# Designing a minibinder for a DUF4178 protein

The target is a DUF4178 domain-containing protein from Bacillaceae.

Target sequence: MKSDLNVIKTIKGTAMEGIYGKLLHIYNNKGELILHCSKPLIRFQTSHVNMDERFWLFEWEELETGENILVLNEQGVPDPLEYEVIDSLNENYLISASSYSTSHNIIKNVWGYGFSESNEEKLTSVVLELEDSFIHIEASPSIEIRITKEKPNIHCGLLVSS

Starting binder: SPIIKFLFIVNSKKKFKKLLDQLEGLKEDFEVDYSIEAVPNEDGDEDEDYRYTYYVRATIVLKN

Co-folded model of the target and the binder:
């Protein structure tokens, strides 16, 4: 699977309207809010007038080397979400929305981090900067989302920025 | 301080109780308020653990 890194270059200035997905765990780690999710989907509003929306789907993949990479793709209006399934055999949490106050949900910057291997860029994390917080999305055996007040320290190389 | 709002939809009493434990644990460092609505499933599942769908609306304040 290959990420579309170009979508990061054009998302600045949009409003983050929600994070959706199957929640596996939510907890506090030393003042950081942490979520573990399966295939989180982020919804952005690109124009208040036209109600144009952009959707980012995150997936993860384990390479033959054992490294976990993040797979980012932009999609149109989502299909009925597989991770919204509620049935007696599958127990799912749904994160149907997250919101900040209107003035606090505008995307100020986005960074994609990772490494290059065999002339291919491999994404491992994405950082979204809002007015007063950061959202750090990182590949692990699931997808980890950290919401913090301070910009996270990322030790991987910068691949792309907004 | 930023305010994050969640709607969690949980179809299992076991998972619902685990979610509540997780939300209570967040109170160590965050201001957390949540409300619960339990809605009976239409198919009338005989297993008590799957009799309801739980809607949990949580507000979490990120503090300094």
């Amino acid at each position: 699977m290959k990420s579309d890194l170009n979508v990061i270059k054009t998302i600045k200035g949009t409003a983050m309207e929600g994070i959706y997905g199957k929640l596996l765990h939510i907890y506090n780690n030393k003042g950081e809010l942490i979520l573990h999710c399966s295939k989180p989907l982020i919804r952005f509003q690109t124009s208040h007038v036209n109600m144009d929306e952009r959707f980012w789907l995150f997936e993860w993949e384990e390479l033959e080397t054992g490294e976990n990479i993040l797979v980012l793709n932009e999609q149109g209006v989502p299909d009925p979400l597989e991770y919204e399934v509620i049935d007696s055999l599958n127990e799912n949490y749904l994160i149907s929305a997250s919101s900040y106050s209107t003035s606090h949900n505008i995307i100020k910057n986005v960074w994609g981090y990772g490494f290059s291997e065999s002339n291919e860029e491999k994404l491992t994390s994405v950082v979204l900067e809002l007015e007063d917080s950061f959202i750090h999305i990182e590949a692990s055996p699931s997808i980890e989302i950290r919401i913090t007040k301070e910009k996270p320290n990322i030790h991987c190389g910068l691949l792309v920025s907004s | 301080s930023p305010i994050i709002k969640f709607l969690f939809i949980v179809n299992s009493k076991k998972k619902f109780k685990k979610l509540l434990d997780q939300l209570e644990g967040l109170k160590e460092d965050f201001e957390v308020d949540y409300s619960i609505e339990a809605v009976p499933n239409e198919d009338g599942d005989e297993d008590e653990d799957y009799r309801y769908t739980y809607y949990v609306r949580a507000t979490i304040v990120l503090k300094n």

All structures and binding changes here are computed predictions, not measurements.

## The edges of the interface

Does N to H at binder position 11 raise, lower or preserve the starting design's binding?

Result: Predicted binding is preserved, and the starting design remains the incumbent, the best so far. This loop residue trades a hydrogen bond to the backbone of target N90 for contact with target E91, suggesting that the bond is dispensable.

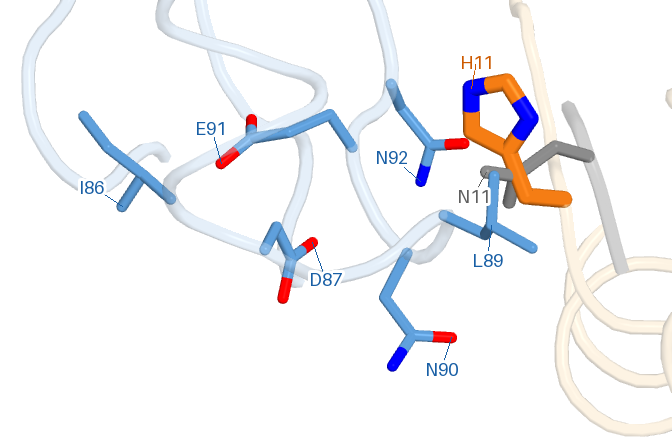
N to H at position 11 near target N90 and E91, with the old side chain gray, the new one orange and target residues blue. In every panel, a dashed line is a polar contact in that particular model; the text follows the consensus of the predictions, so the two can differ.

Is binding diminished by I to G at position 3 with D to G at position 29?

Result: No, predicted binding is about the same, and the incumbent stays. Position 3, in a loop, only grazes target S99 either way. In the helix, glycine gives up D29's hydrogen bond to target N28 and its contact with target G31, apparently at little cost.

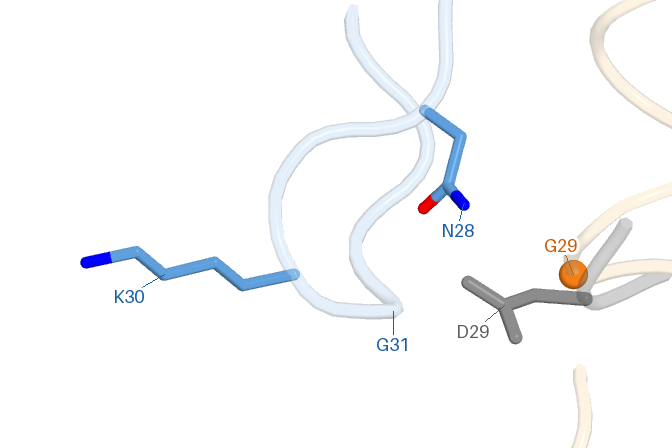
D to G at position 29 beside target N28, K30 and G31.

## The binder's strands and helix

How would F to D at position 8 change engagement with the target?

Result: Predicted engagement weakens greatly. F8, on the first strand, rests against target L23, which aspartate scarcely reaches. Binder F6 also loses target L33 and L35. A short, charged side chain probably suits this nonpolar surface poorly.

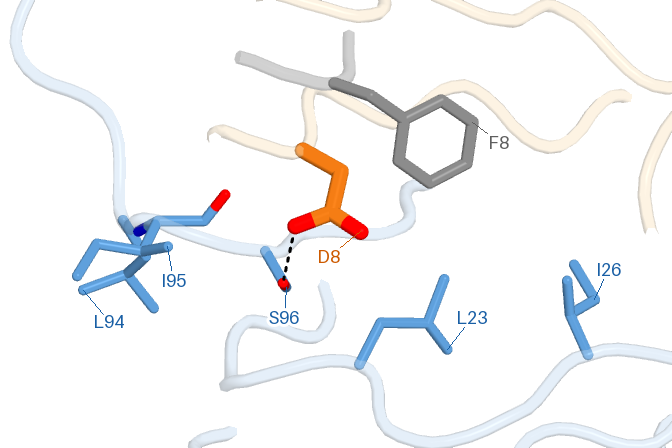
F to D at position 8 near target L23, I26 and I95.

Would Q to L at position 22 disrupt binding?

Result: Yes, predicted binding falls. Leucine keeps this helix position against target H25 and I26, but cannot make glutamine's hydrogen bond to the I26 backbone. That missing bond is the likely cost.

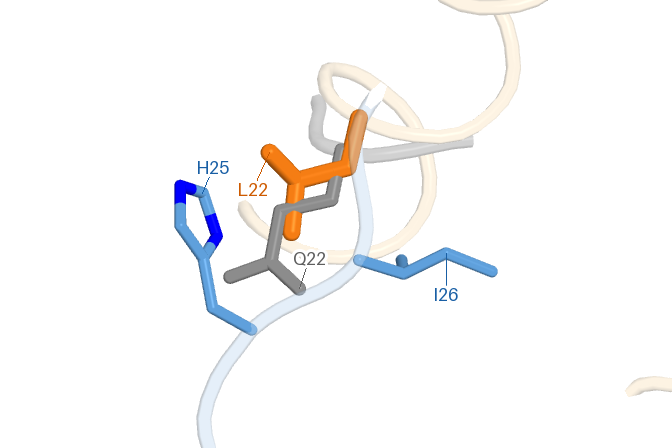
Q to L at position 22 beside target H25 and I26.

Which way does affinity shift with F to A at position 6 and F to E at position 30?

Result: Predicted affinity drops steeply, and the variant cannot be placed reliably on the target. In the incumbent, F6 lies against target I26, L33, L35 and I95, while F30, on the second strand, covers target N28, G31, E32 and L33. Removing both rings presumably strips away much nonpolar contact, though their shares cannot be separated.

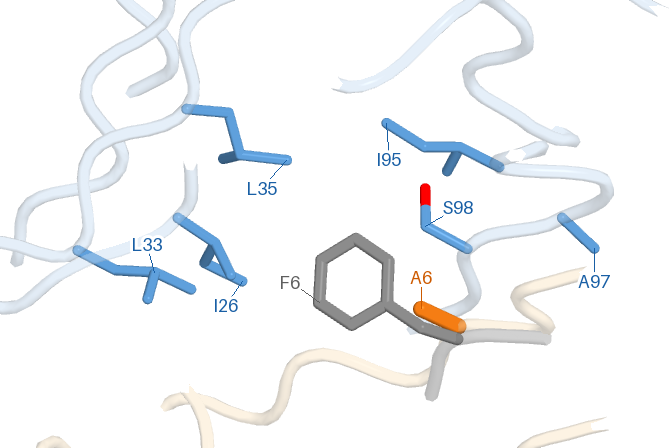
F to A at position 6, overlaid on the incumbent's pose near target I26, L33, L35 and I95.

If we swap in I to L at position 9 and V to P at position 10, does the binder hold on differently?

Result: Yes, its predicted hold is far weaker. I9 nestles against target I86 and L94, whereas leucine only brushes target I86 and Y93. V10's contact with Y93 disappears. Proline lacks a backbone NH and may distort the strand, but neither substitution is tested alone.

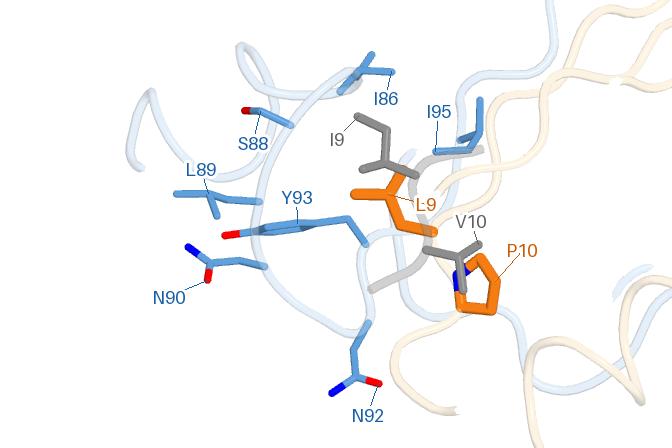
I to L at position 9 and V to P at position 10 near target I86 and Y93.

Does F to Q at position 6 match, exceed or fall short of the incumbent's binding?

Result: It is predicted to fall far short, with no dependable bound arrangement. This substitution isolates F6, and suggests that a polar amide cannot replace its ring among the target's leucines and isoleucines.

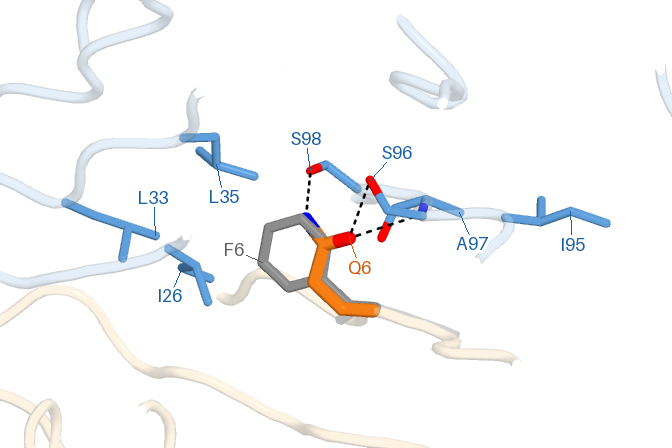
F to Q at position 6 near target I26, L33, L35 and I95.

Is binding diminished by F to M at position 8 with Q to L at position 22?

Result: Yes, predicted binding is greatly diminished, and the binder's placement becomes uncertain. Leucine at 22 costs less on its own, so flexible methionine probably adds to the damage by replacing the ring that meets target L23.

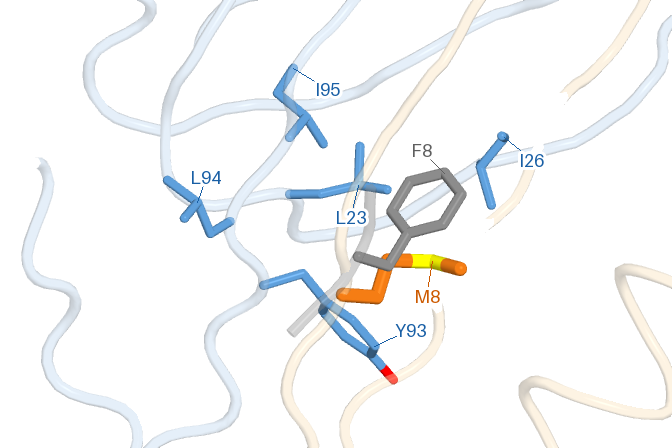
F to M at position 8 near target L23 and I26.

How would K to H at position 5 with L to H at position 26 change engagement?

Result: Predicted engagement weakens sharply, leaving no trustworthy model of the complex. Binder K5 only skims target A97 and S98, while binder L26 sits against target I26, Y27, N28 and L33. A polar ring at 26 is the likelier culprit, though the pair cannot establish that.

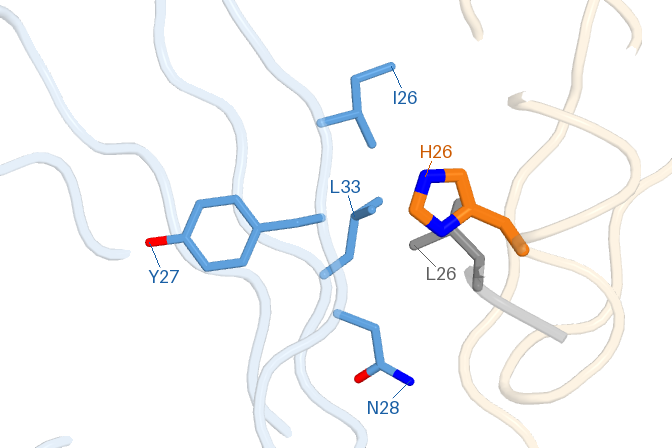
L to H at position 26 near target I26, Y27, N28 and L33.

Would L to M at position 7 disrupt binding?

Result: No, predicted binding looks undisturbed, and the incumbent stays. Both side chains make only glancing contact with target L94, I95 and S96, so little seems to be at stake.

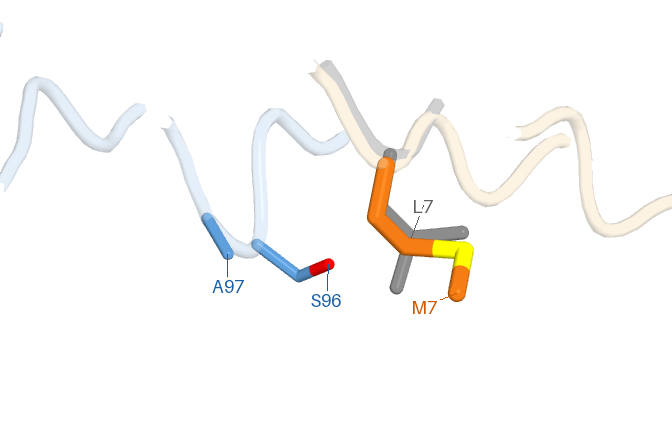
L to M at position 7 beside target S96 and A97.

Which way does affinity shift with L to E at position 26 and N to Q at position 64?

Result: Predicted affinity falls a long way, and no convincing placement emerges. The binder's terminal N64 hardly reaches target K149. Suspicion therefore rests on the charge introduced at 26, where leucine lies against nonpolar target I26 and L33.

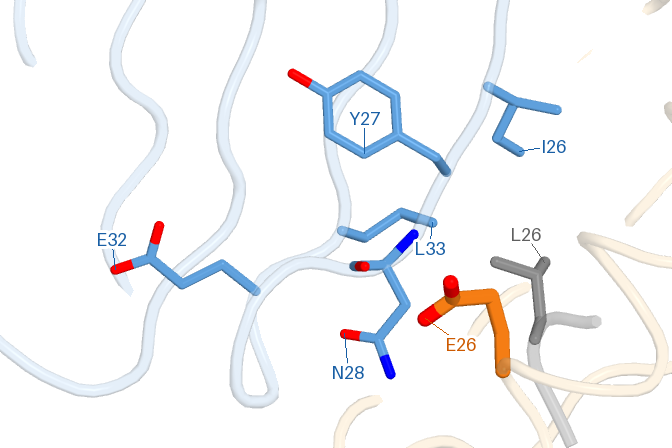
L to E at position 26 near target I26, N28 and L33.

If we swap in F to W at position 8, does the binder hold on differently?

Result: Yes, its predicted hold loosens. The larger ring meets target I26 instead of L23, and binder K15 loses target E91. With aspartate and tryptophan both faring worse, shape seems to matter here alongside nonpolar character.

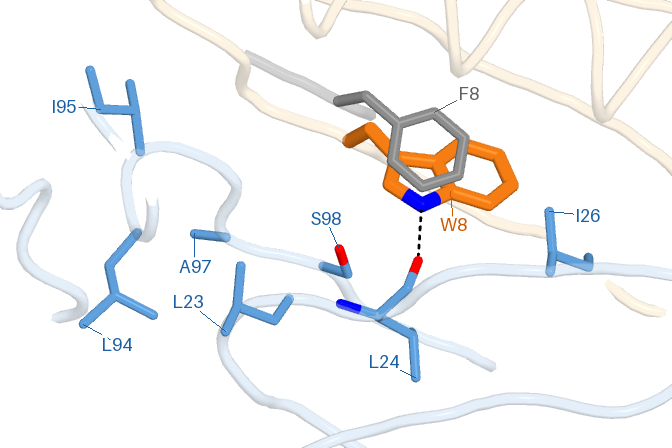
F to W at position 8 near target L23 and I26.

## The binder's termini and the end of its helix

Does L to F at position 62 match, exceed or fall short of the incumbent's binding?

Result: It is predicted to exceed it, and this variant becomes the incumbent. On the third strand, phenylalanine keeps leucine's contacts with target I147 and K149 but gives up target L33. Binder N64 gains a backbone hydrogen bond to K149, and binder F8 reaches target I95. The broader side chain may seat the binder more snugly.

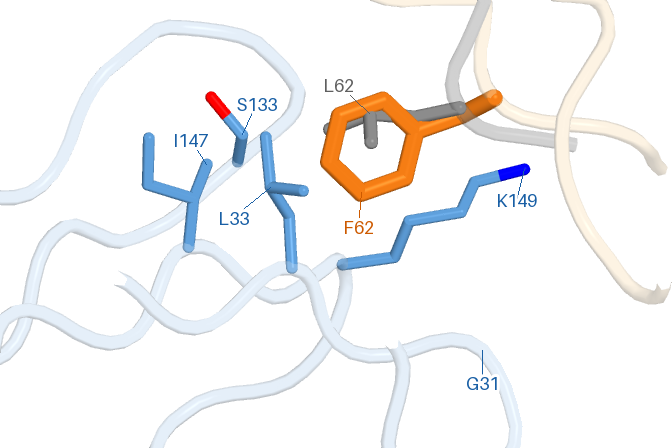
L to F at position 62 near target L33, I147 and K149.

Is binding diminished by D to L at position 29, with F62 now in place?

Result: Yes, predicted binding is diminished. Leucine touches target N28, K30 and G31 but loses aspartate's hydrogen bonds to N28 and the G31 backbone. Binder N64's bond to target K149 also goes. Since glycine is tolerated here in the earlier double variant, leucine's nonpolar bulk may matter more than aspartate's lost bonds.

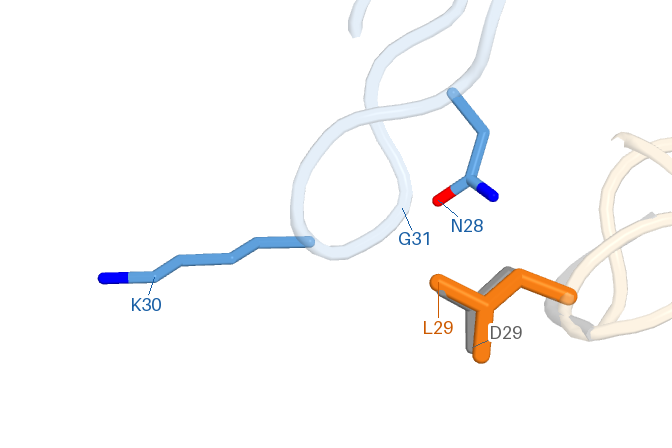
D to L at position 29 beside target N28, K30 and G31.

How would S to A at position 1 change engagement?

Result: Predicted engagement is essentially unchanged, and the incumbent stays. Either residue just brushes target D132. Binder I3 gains a backbone hydrogen bond to target S101, and the bond to target K149 passes from binder N64 to K63, without evident benefit.

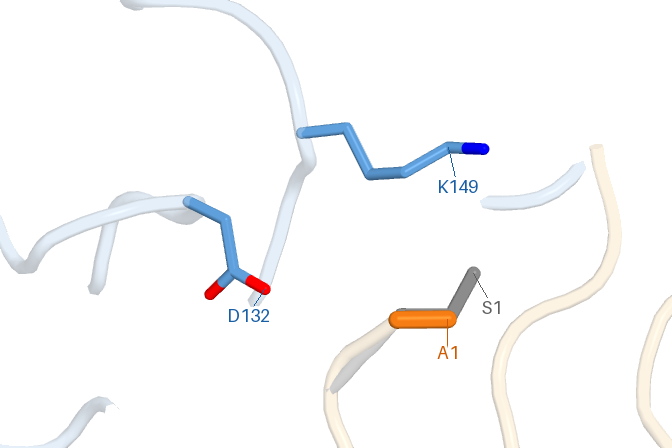
S to A at position 1 near target D132 and K149.

Would L to R at position 26 with E to F at position 28 disrupt binding?

Result: Yes, predicted binding is severely disrupted, and the binder's position is unresolved. Binder E28 has only marginal contact with target N28, whereas binder L26 is well embedded. All three polar or charged replacements of L26 accompany large losses, which points to a need for nonpolar packing, although each comes with a second substitution.

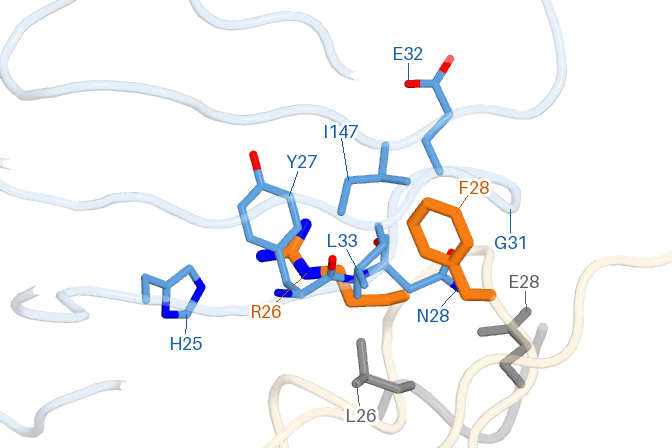
L to R at position 26 and E to F at position 28, overlaid on the incumbent's pose near target Y27, N28 and L33.

## The first strand and its neighbouring loop

Which way does affinity shift with F to H at position 6?

Result: Predicted affinity drops sharply. In this incumbent F6 touches target L35, I95 and S98, and histidine keeps only S98. The backbone hydrogen bonds joining binder L7 to target S96 and binder I9 to target L94 also vanish. A ring alone seems insufficient, since a nonpolar one probably anchors the strand pairing.

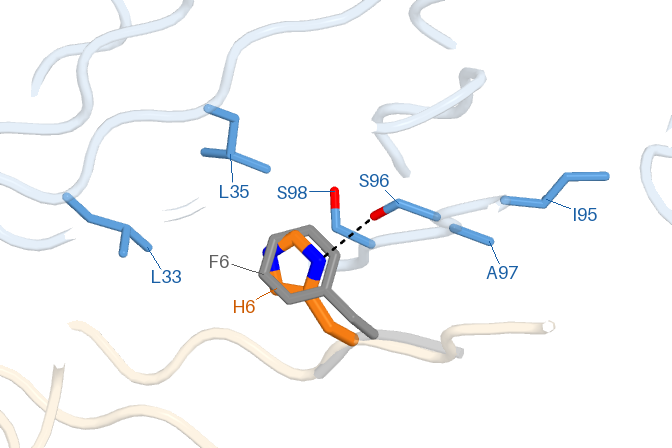
F to H at position 6 near target L35, I95 and S98.

If we swap in N to D at position 11, does the binder hold on differently?

Result: Not really; the predicted hold is about the same, and the incumbent stays. Asparagine here only grazes target N90 and N92, while aspartate contacts target I86. As with histidine, this loop position appears permissive.

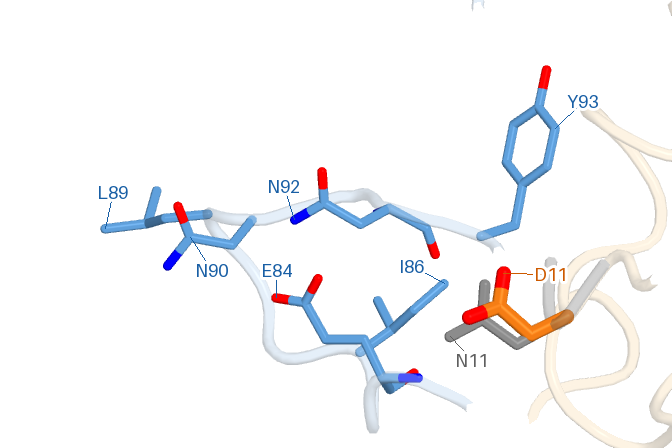
N to D at position 11 near target I86, N90 and N92.

Does I to H at position 4 with L to N at position 7 match, exceed or fall short of the incumbent's binding?

Result: It is predicted to exceed it, and both substitutions are carried forward. I4 lies against target Y100 and I147, whereas H4 keeps Y100 and forms hydrogen bonds to it and to target T102. L7 pairs through its backbone with target S96 and A97; N7 pairs with target S99 and adds a further hydrogen bond to it.

The binder shifts on the target. Its I3 gains backbone bonds to target T102 and S103, while its I9 and V10 let go of target L94 and Y93. Polar side chains plausibly suit this hydroxyl-rich stretch, but neither substitution can be credited alone.

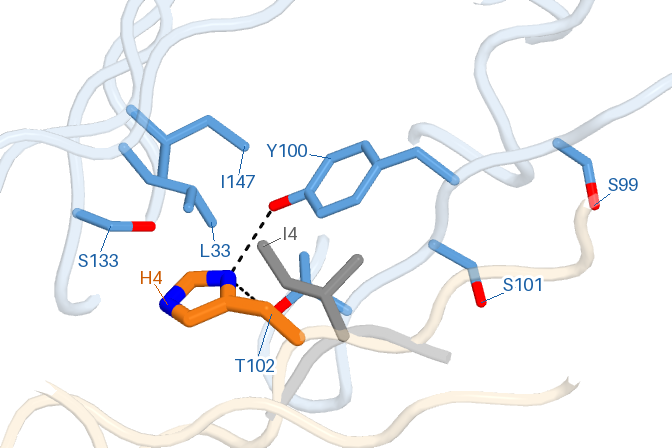
I to H at position 4 near target Y100, T102 and I147.

## What this target wants

The best design overall carries I to H at position 4, L to N at position 7 and L to F at position 62. It is predicted to bind far better than the start, with a confidently modelled interface.

Final binder: SPIHKFNFIVNSKKKFKKLLDQLEGLKEDFEVDYSIEAVPNEDGDEDEDYRYTYYVRATIVFKN

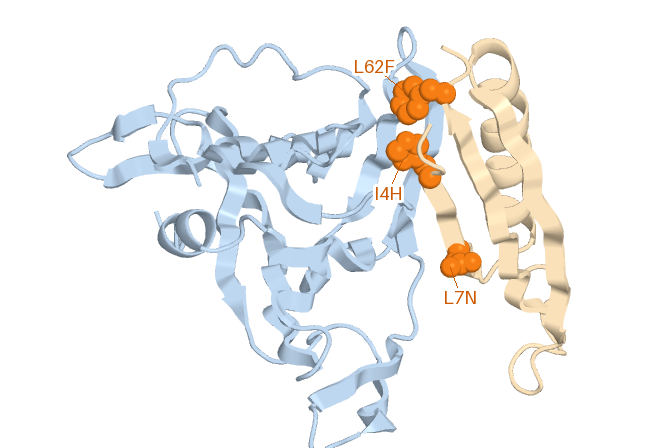
The final complex, with the target pale blue, the binder pale orange and side chains that differ from the start as orange spheres.

The predictions favor a nonpolar core around target I26, L33 and L35. Binder F6 is its best-established anchor, joined by L26, F30 and I60, although the evidence for L26 and F30 comes from paired substitutions and I60 is untested. Phenylalanine is also preferred at binder position 8 and at 62, where it meets target I147, T148 and K149.

Around that core, the predictions favor hydrogen bonding: binder Q22 to the backbone of target I26, the pair H4 and N7 to target S99, Y100 and T102, and backbone pairing along target S99 to S103. Binder positions 1 and 11 tolerate the changes tried.

They disfavor polar or charged residues at binder positions 6 and 26, aspartate or tryptophan at 8, leucine at 22 or 29, and probably proline within the first strand.